# Mutating a nanobody against a DUF956 family protein

The starting design was a 118-residue nanobody modelled against a DUF956 family protein from Lentilactobacillus. The structures, and the binding outcomes drawn from them, were computed rather than measured.

Target sequence: MNKLLKFQTHNPLNQFVEKQVNANLFVNQLTAMAGSLTLGNTGVEFERQFKNGFIQIPYSEIKSVEVQIIFKKFYRGIFIETNEGQRFNFVTSKTKDLVHVFNRKLPSGKVKRYVHKKKARQ

Starting nanobody: QVQLVESGGGLVQAGGSLRLSCAASGSSFRFLDIGWYRQAPGKQRDFLAVITFDGERKYADSVKGRFTISRDNAKNTAYLQMNSLKVEDTAVYYCAAANVASPGIEYWGQGTQVTVSS

This is the structural model for those sequences.
């Protein structure tokens, strides 16, 4: 698994930026990495704030984008799953804006609401 | 697991104020998004407010300007300050939580009664 590629430099994936937002990449329930999430002409890029570490996912490698809605009202973030089986949890207040871009860039049916098994209330 | 306990409900005259508390135990509080809902008899549960783990706040239009959500991570507690209360605010008030890493799992408290008299 490679959630972040460690580089001194990298070639850009995108030539045009369509949307760029601040986001947190959550690698588990205790660890988040702040950075910039960019959706452009070719795909998704995430760069850690001020540091090495980035993720580049061409739209062609995206199996699904699952939209996180909490408390029935609040757009919270997205899960991106790649064709190779990697999953990325990006949390941002700008989730709606990202979904609009993904709906334009991805084939029908790849953007869907995150749904999970029914859970007991606590 | 996360357990939530609401407190601070009670009887108050119209125009008055109450502060509700939501004490959380269990998993890391700092990565919880916290919300407040209410349910009056015979009605559906209504969203009131949310505060994210990083402090962003949102409110239902019906309470905007009168209710304030906040959190104190050192005390593992979220709050709902309710001012200028109206008889129609009478309901059972519920605290809810979701961990940002597992957003499909929601935890709910048992609720606290708020009654506003004229």
């Amino acid at each position: 698994m490679n959630k972040l590629l460690k580089f001194q430099t990298h070639n850009p994936l995108n030539q045009f930026v369509e949307k760029q937002v601040n986001a947190n990449l959550f690698v588990n329930q205790l660890t988040a990495m702040a950075g910039s999430l960019t959706l452009g002409n070719t795909g998704v890029e995430f760069e850690r704030q001020f540091k090495n570490g980035f993720i580049q996912i061409p739209y062609s490698e995206i199996k699904s984008v699952e939209v996180q809605i909490i408390f029935k009202k609040f757009y919270r973030g997205i899960f991106i799953e790649t064709n190779e089986g990697q999953r990325f949890n990006f949390v941002t207040s700008k989730t709606k804006d990202l979904v609009h871009v993904f709906n334009r860039k991805l084939p029908s049916g790849k953007v869907k609401r995150y749904v999970h098994k029914k859970k007991a209330r606590q | 697991q996360v357990q939530l306990v609401e407190s601070g409900g009670g009887l108050v005259q119209a125009g008055g104020s109450l502060r509700l508390s939501c004490a959380a135990s269990g998993s890391s509080f700092r990565f919880l998004d916290i919300g407040w809902y209410r349910q009056a008899p015979g009605k559906q549960r209504d969203f009131l407010a949310v505060i994210t783990f990083d402090g962003e706040r949102k409110y239902a239009d019906s309470v905007k300007g009168r209710f304030t959500i906040s959190r104190d991570n050192a005390k593992n507690t979220a709050y709902l300050q309710m001012n200028s209360l109206k008889v129609e605010d009478t309901a059972v008030y519920y605290c809810a939580a979701a961990n940002v890493a597992s957003p499909g799992i929601e935890y709910w408290g048992q609720g606290t009664q708020v009654t506003v008299s004229s």

Numbering is sequential along each chain, not by an antibody scheme. The binder sat on the target's strands and adjoining loops. Binder Tyr37, Val50, Ala96, Ala98 and Glu106 surrounded target Phe71, while binder Phe31, Phe53 and Val100 met target Phe26. Binder Asp33 formed a salt bridge with target Arg76. Each design mutated the current lead, initially this nanobody.

## 1. D33W+G104E

Binder Asp33 (CDR1) lay against target Ile70 and paired with Arg76, while binder Gly104 (CDR3) grazed target Tyr114, His116 and Lys119. The variant's predicted affinity was far lower than the current lead's. No reliable pose emerged. Losing the salt bridge and adding bulk may both have contributed.

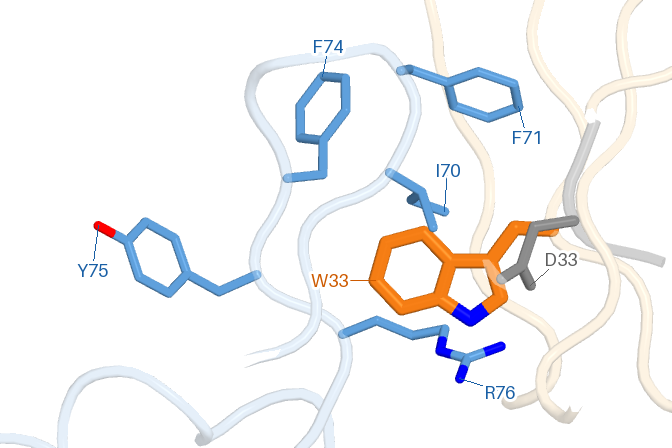
D33W is shown with target Ile70, Phe71 and Arg76, with the old side chain gray, the new one orange and target residues blue. Dashes in these pictures mark polar contacts in a single prediction; a bond that most other predictions lack is treated as absent in the text.

## 2. I105G

Binder Ile105 (CDR3) only brushed target His116. The mutation enhanced predicted affinity, and this design became the current lead. Gly105 made no stable contact, but binder Glu56 gained a hydrogen bond to target Ser93, and binder Ala98 and Ser102 packed against target Ile70 and Gln29, respectively. Removing a little-used branched side chain may have let the loop settle.

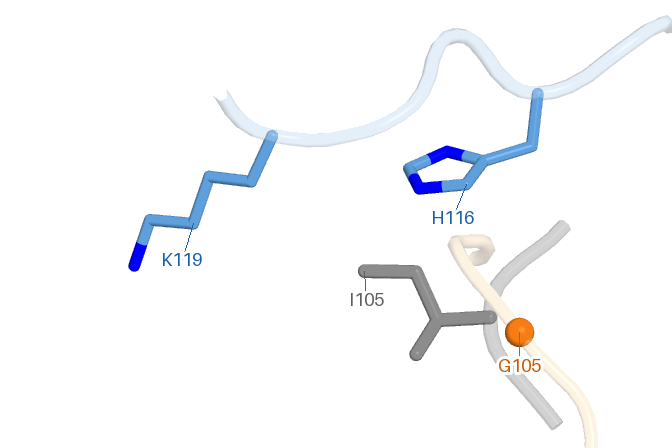
I105G is shown with target His116 and Lys119.

## 3. P103L

Binder Pro103 (CDR3) rested on target Gln68 and Phe79. With leucine there, the binder was predicted to hold the target much more loosely. Leu103 kept target Phe79 and gained packing and a backbone hydrogen bond with Tyr114, but left Gln68. Binder Ser102 and Glu56 lost their hydrogen bonds, suggesting that proline's rigid ring had held the loop in a useful shape.

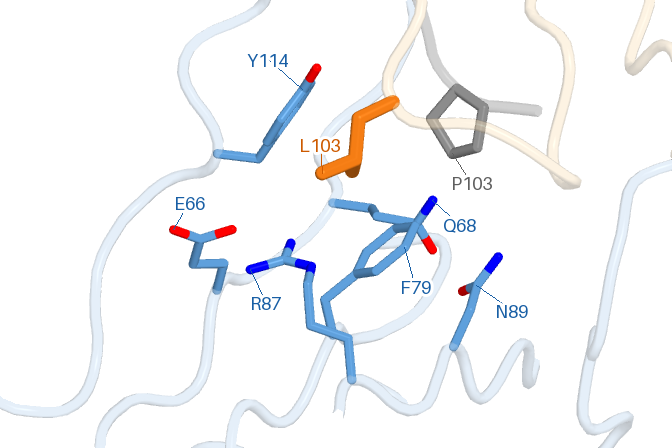
P103L is shown with target Gln68, Phe79 and Tyr114.

## 4. E56K

Binder Glu56 (CDR2) hydrogen-bonded to target Ser93. The mutation made the nanobody a looser predicted partner. Lys56 hardly reached that serine, and binder Asp54 lost a salt bridge to target Arg76. A positive charge probably suited this arginine's neighborhood poorly.

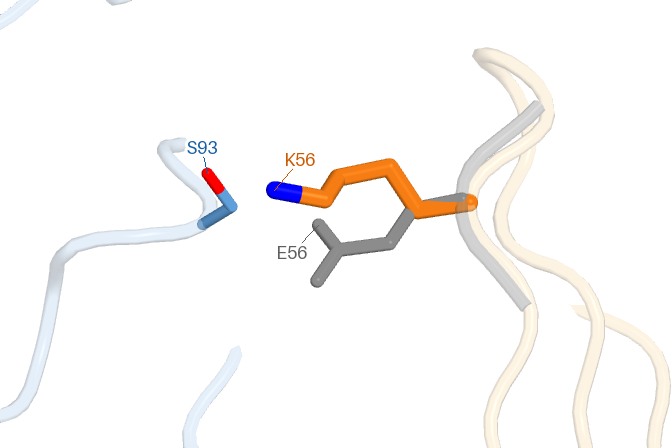
E56K is shown with target Ser93.

## 5. G35A+G105Y

Binder Gly35 (CDR1) skimmed target Phe71, and binder Gly105 had no consistent partner. According to the model, the pair increased binding, and both mutations were carried forward. Ala35 packed against target Phe71 and Tyr105 against target His116. The methyl group plausibly filled a small gap and the ring added contact surface, although their contributions were not separated.

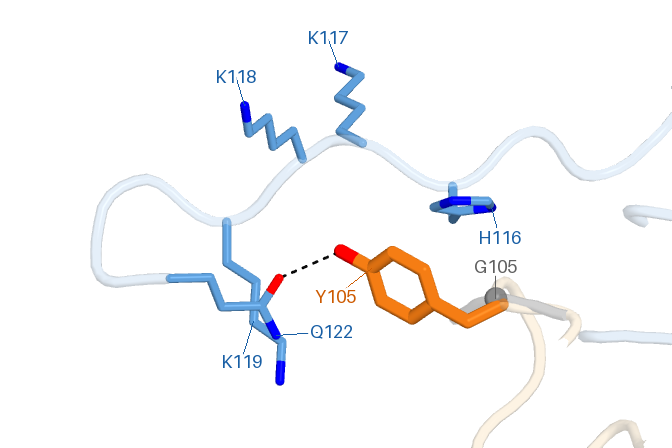
G105Y is shown with target His116, Lys118 and Lys119.

## 6. F53I

Binder Phe53 (CDR2) lay against target Asn24 and Phe26. Relative to the current lead, predicted binding deteriorated sharply. Ile53 made only glancing contact with those residues and target Arg76. Hydrophobicity alone seemed insufficient without the ring's reach and flat face.

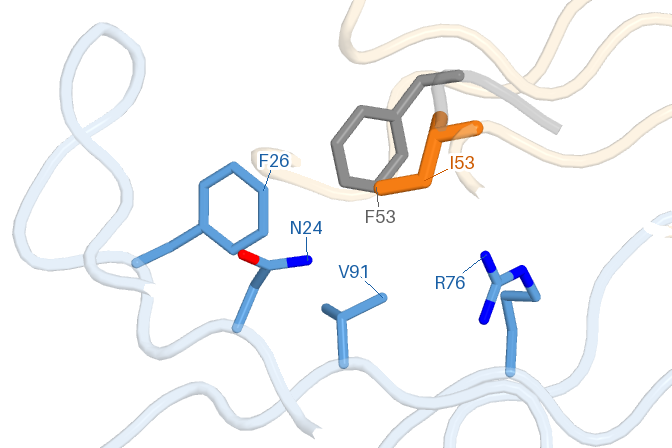
F53I is shown with target Asn24, Phe26 and Arg76.

## 7. D54E

Binder Asp54 (CDR2) formed a salt bridge with target Arg76. The variant's computed affinity was higher, making it the current lead. Glu54 kept the bridge, while binder Phe31 lost a contact with target Gln29. The longer side chain may have eased the pairing geometry, but the contacts did not explain the gain.

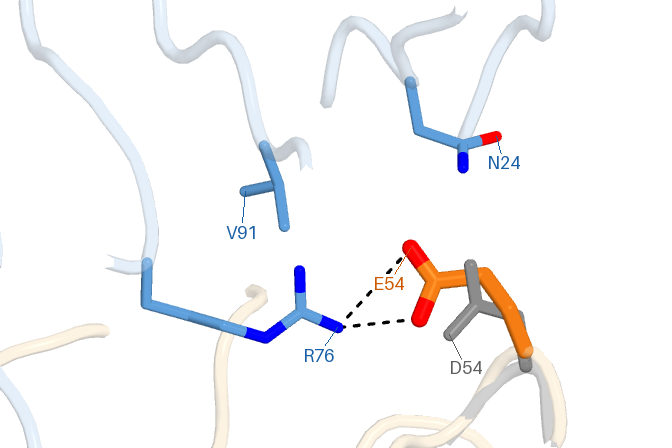
D54E is shown with target Asn24, Arg76 and Val91.

## 8. D33P+A98L

Binder Asp33 engaged target Ile70 and Arg76, and binder Ala98 (CDR3) sat against target Ile70 and Phe71. Together the mutations greatly reduced predicted affinity, and the model could not place the binder reliably. Proline removed the charge and may have strained the backbone, while leucine may have crowded a snug site.

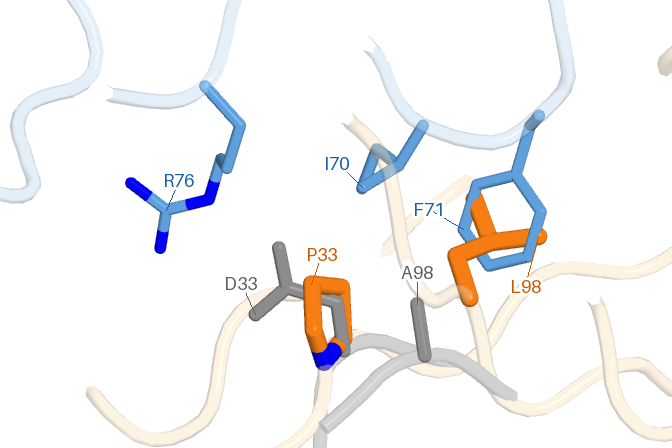
D33P+A98L, laid onto the earlier design's pose, is shown with target Ile70, Phe71 and Arg76.

## 9. V100P

Binder Val100 (CDR3) touched target Phe26, Arg76 and Val91. The variant was predicted to bind about as before and was not retained. Pro100 left target Phe26 but made a backbone hydrogen bond to Gln68. New hydrogen bonds to target Gln29 and His116 apparently offset packing lost by binder Ala98 and Ala101.

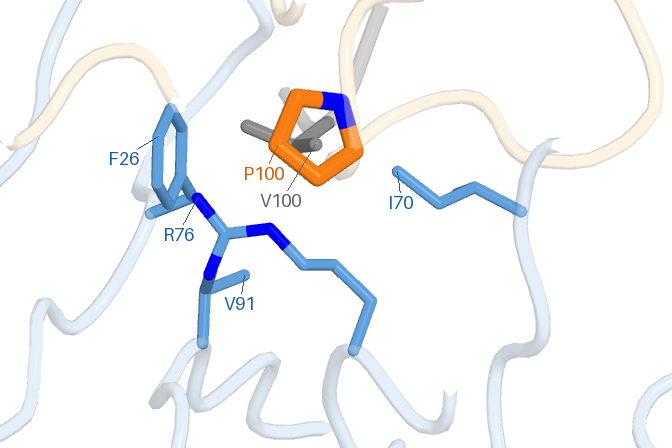
V100P is shown with target Phe26, Arg76 and Val91.

## 10. F53Q+Y105I

Binder Phe53 contacted target Asn24 and Phe26, and binder Tyr105 contacted target His116. This design was a far looser partner in the model. Gln53 only grazed the site, and Ile105 touched target Ala120 instead of His116. Losing the ring at 53 was a likely cause, given design 6, though the second mutation may have contributed.

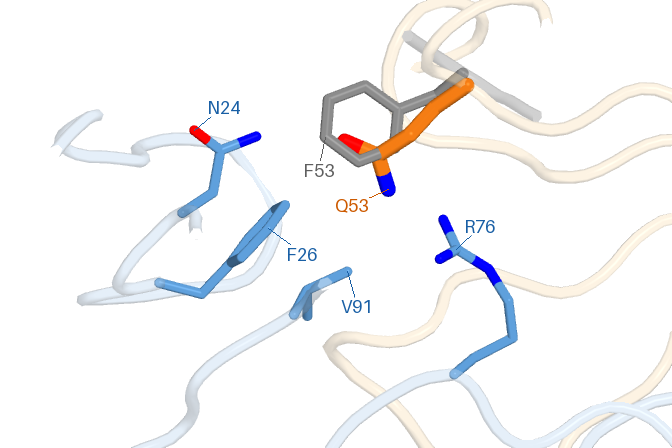
F53Q is shown with target Asn24, Phe26, Arg76 and Val91.

## 11. R30W+A101S

Binder Arg30 (CDR1) brushed target Leu30, while binder Ala101 (CDR3) packed against target Phe26 and Gln29. The pair decreased modelled binding. Ser101 kept both contacts and added a hydrogen bond to the backbone of target Gln29, but Trp30 found no stable partner and binder Tyr105 left target His116. That loss may have outweighed the new polar contacts.

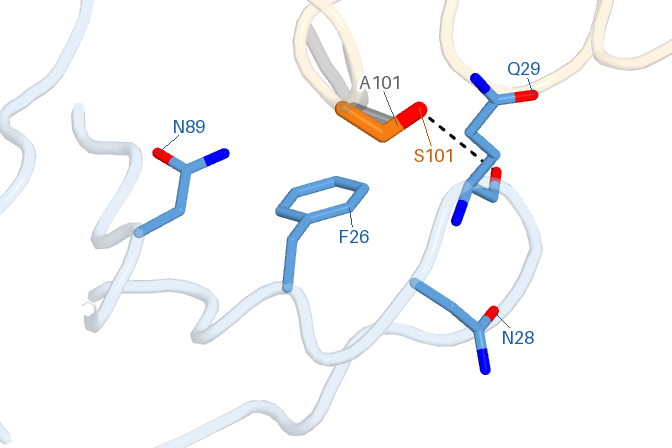
A101S is shown with target Phe26, Asn28 and Gln29.

## 12. F31Y+A35R+F53I

Binder Phe31 (CDR1) lay on target Phe26, Leu30 and Ala32, binder Ala35 on target Phe71, and binder Phe53 on target Asn24 and Phe26. Predicted binding deteriorated severely, with no dependable pose. F53I had already been costly alone, and a long, charged arginine probably fitted poorly against target Phe71. The effect of F31Y could not be separated.

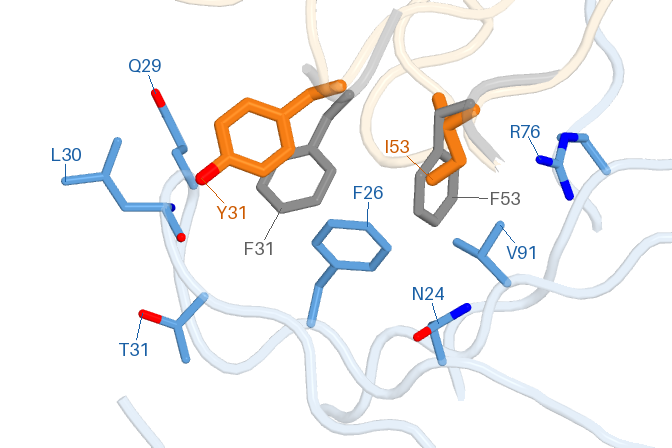
F31Y+F53I, laid onto the earlier design's pose, is shown with target Asn24, Phe26 and Leu30.

## 13. D33N+Y105F

Binder Asp33 met target Ile70 and Arg76, and binder Tyr105 rested on target His116. The variant's expected affinity was far lower. The pose shifted, Asn33 scarcely reached its neighbors, and Phe105 had no lasting contact. Packing elsewhere against target Asn24, Phe71 and Val91 was also lost. Asparagine resembles aspartate but is neutral, so the missing charge was a plausible cause, although the lost tyrosine hydroxyl could also have mattered.

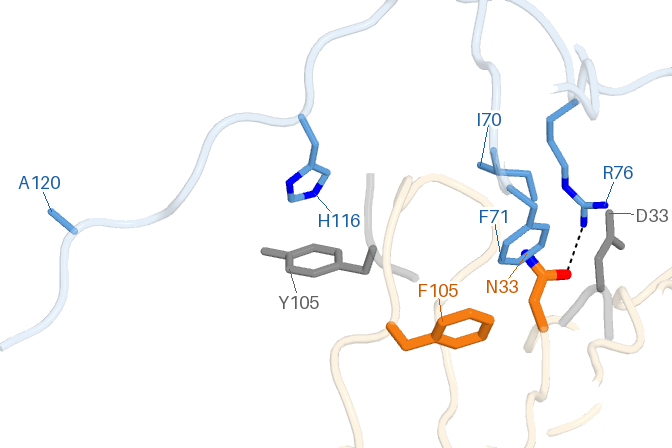
D33N+Y105F is shown with target Ile70, Arg76 and His116.

## 14. F31L+A101Y

Binder Phe31 covered target Phe26, Leu30 and Ala32, and binder Ala101 touched target Phe26 and Gln29. The mutations reduced computed affinity. Tyr101 added target Asn28, but Leu31 no longer reached target Ala32, and binder Ser102 left target Gln29. Either thinner packing at 31 or crowding at 101 could have been responsible.

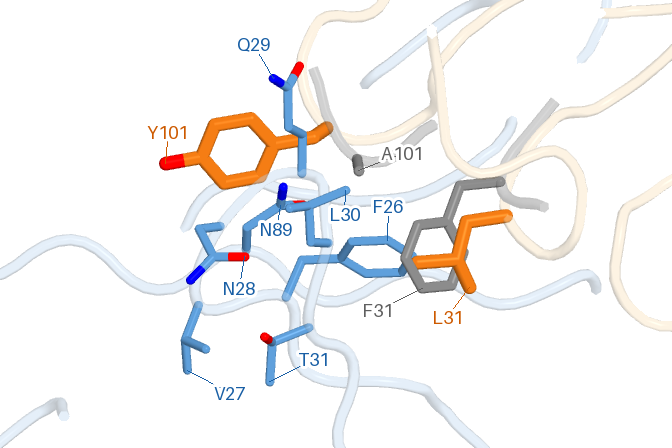
F31L+A101Y is shown with target Phe26, Asn28, Gln29 and Leu30.

## 15. K58N

Binder Lys58 (CDR2) made marginal contact with target Phe74. With asparagine there, the binder was predicted to bind much as before, and the current lead stood. Asn58 had no persistent partner, suggesting that this peripheral contact contributed little.

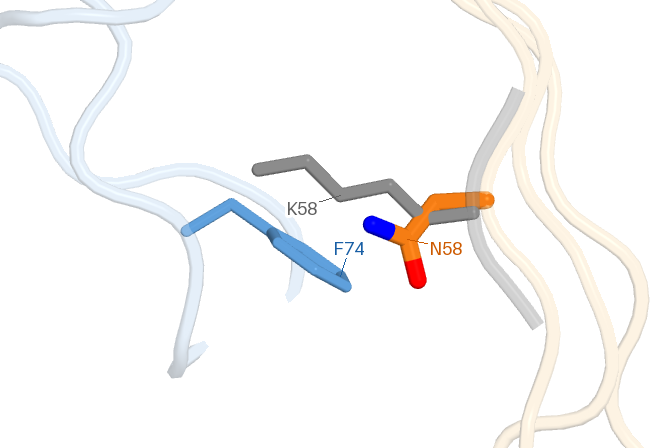
K58N is shown with target Phe74.

## 16. V100Q+A101L+S102N

In CDR3, binder Val100 touched target Phe26, Arg76 and Val91, binder Ala101 touched target Phe26 and Gln29, and binder Ser102 touched target Gln29. The three mutations made a tighter predicted partner and were carried forward.

Gln100 kept target Phe26 and Val91 and made a backbone hydrogen bond to Asn89, while Leu101 packed against target Asn28 and Gln29. Asn102 reached target His116 and hydrogen-bonded to Tyr114 and the Lys117 backbone. Binder Glu106 traded its hydrogen bond to the target Phe71 backbone for a salt bridge with Lys72. The loop seemed to engage the target's C-terminal segment more fully, but no single mutation could be credited.

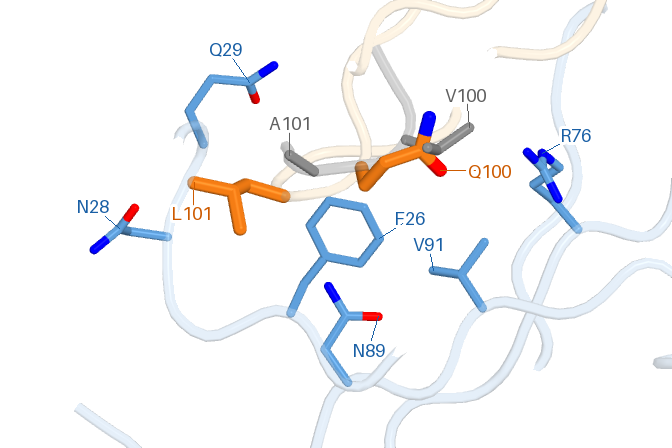
V100Q+A101L is shown with target Phe26, Asn28, Gln29, Asn89 and Val91.

## 17. V50S+T52S

In CDR2, binder Val50 packed against target Phe71 and Phe74, and binder Thr52 against target Arg76. According to the model, the pair greatly decreased binding, leaving no trustworthy pose. The smaller serines probably removed nonpolar surface needed against these side chains.

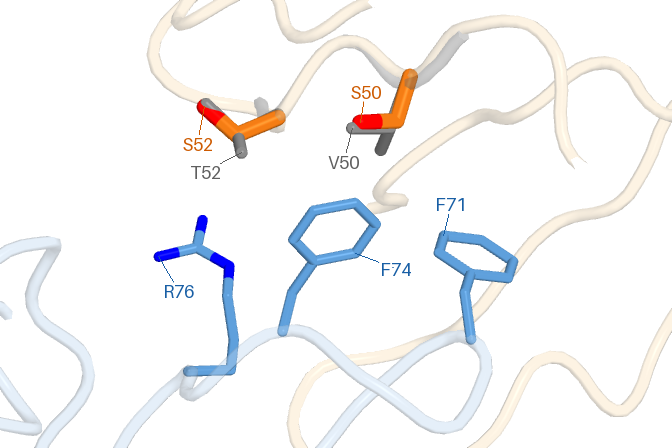
V50S+T52S, laid onto the earlier design's pose, is shown with target Phe71, Phe74 and Arg76.

## The final design

Design 16 was the best overall, with a confidently modelled interface and far better predicted binding than the start. Its net changes were G35A+D54E+V100Q+A101L+S102N+I105Y.

Final nanobody: QVQLVESGGGLVQAGGSLRLSCAASGSSFRFLDIAWYRQAPGKQRDFLAVITFEGERKYADSVKGRFTISRDNAKNTAYLQMNSLKVEDTAVYYCAAANQLNPGYEYWGQGTQVTVSS

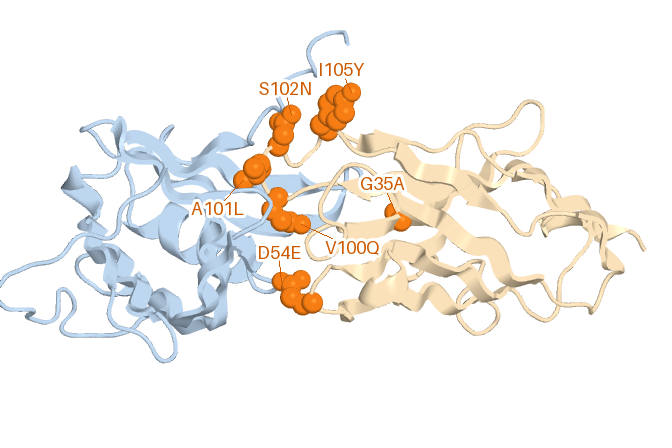
The final complex is shown with the target pale blue, the binder pale orange and side chains that differ from the start as orange spheres.

## What the predictions favored

Around target Arg76, the predictions favored acidic side chains at binder positions 33 and 54. Around target Phe26, they favored phenylalanine at binder 53 and, less certainly, at 31. Target Phe71 was best served by compact nonpolar binder residues: Ala35, Val50, Ala96 and Ala98. In CDR3, the favored arrangement kept Pro103 against target Phe79, with the binder's Gln100, Leu101, Asn102 and Tyr105 spanning from target Phe26 to the segment around His116.

The clearest changes to avoid in the binder were isoleucine at 53, leucine at 103 and lysine at 56. Designs that replaced binder Asp33, put large side chains at 35 or 98, or put serines at 50 and 52 were also predicted to bind far more weakly, though these changes were tested only in combinations.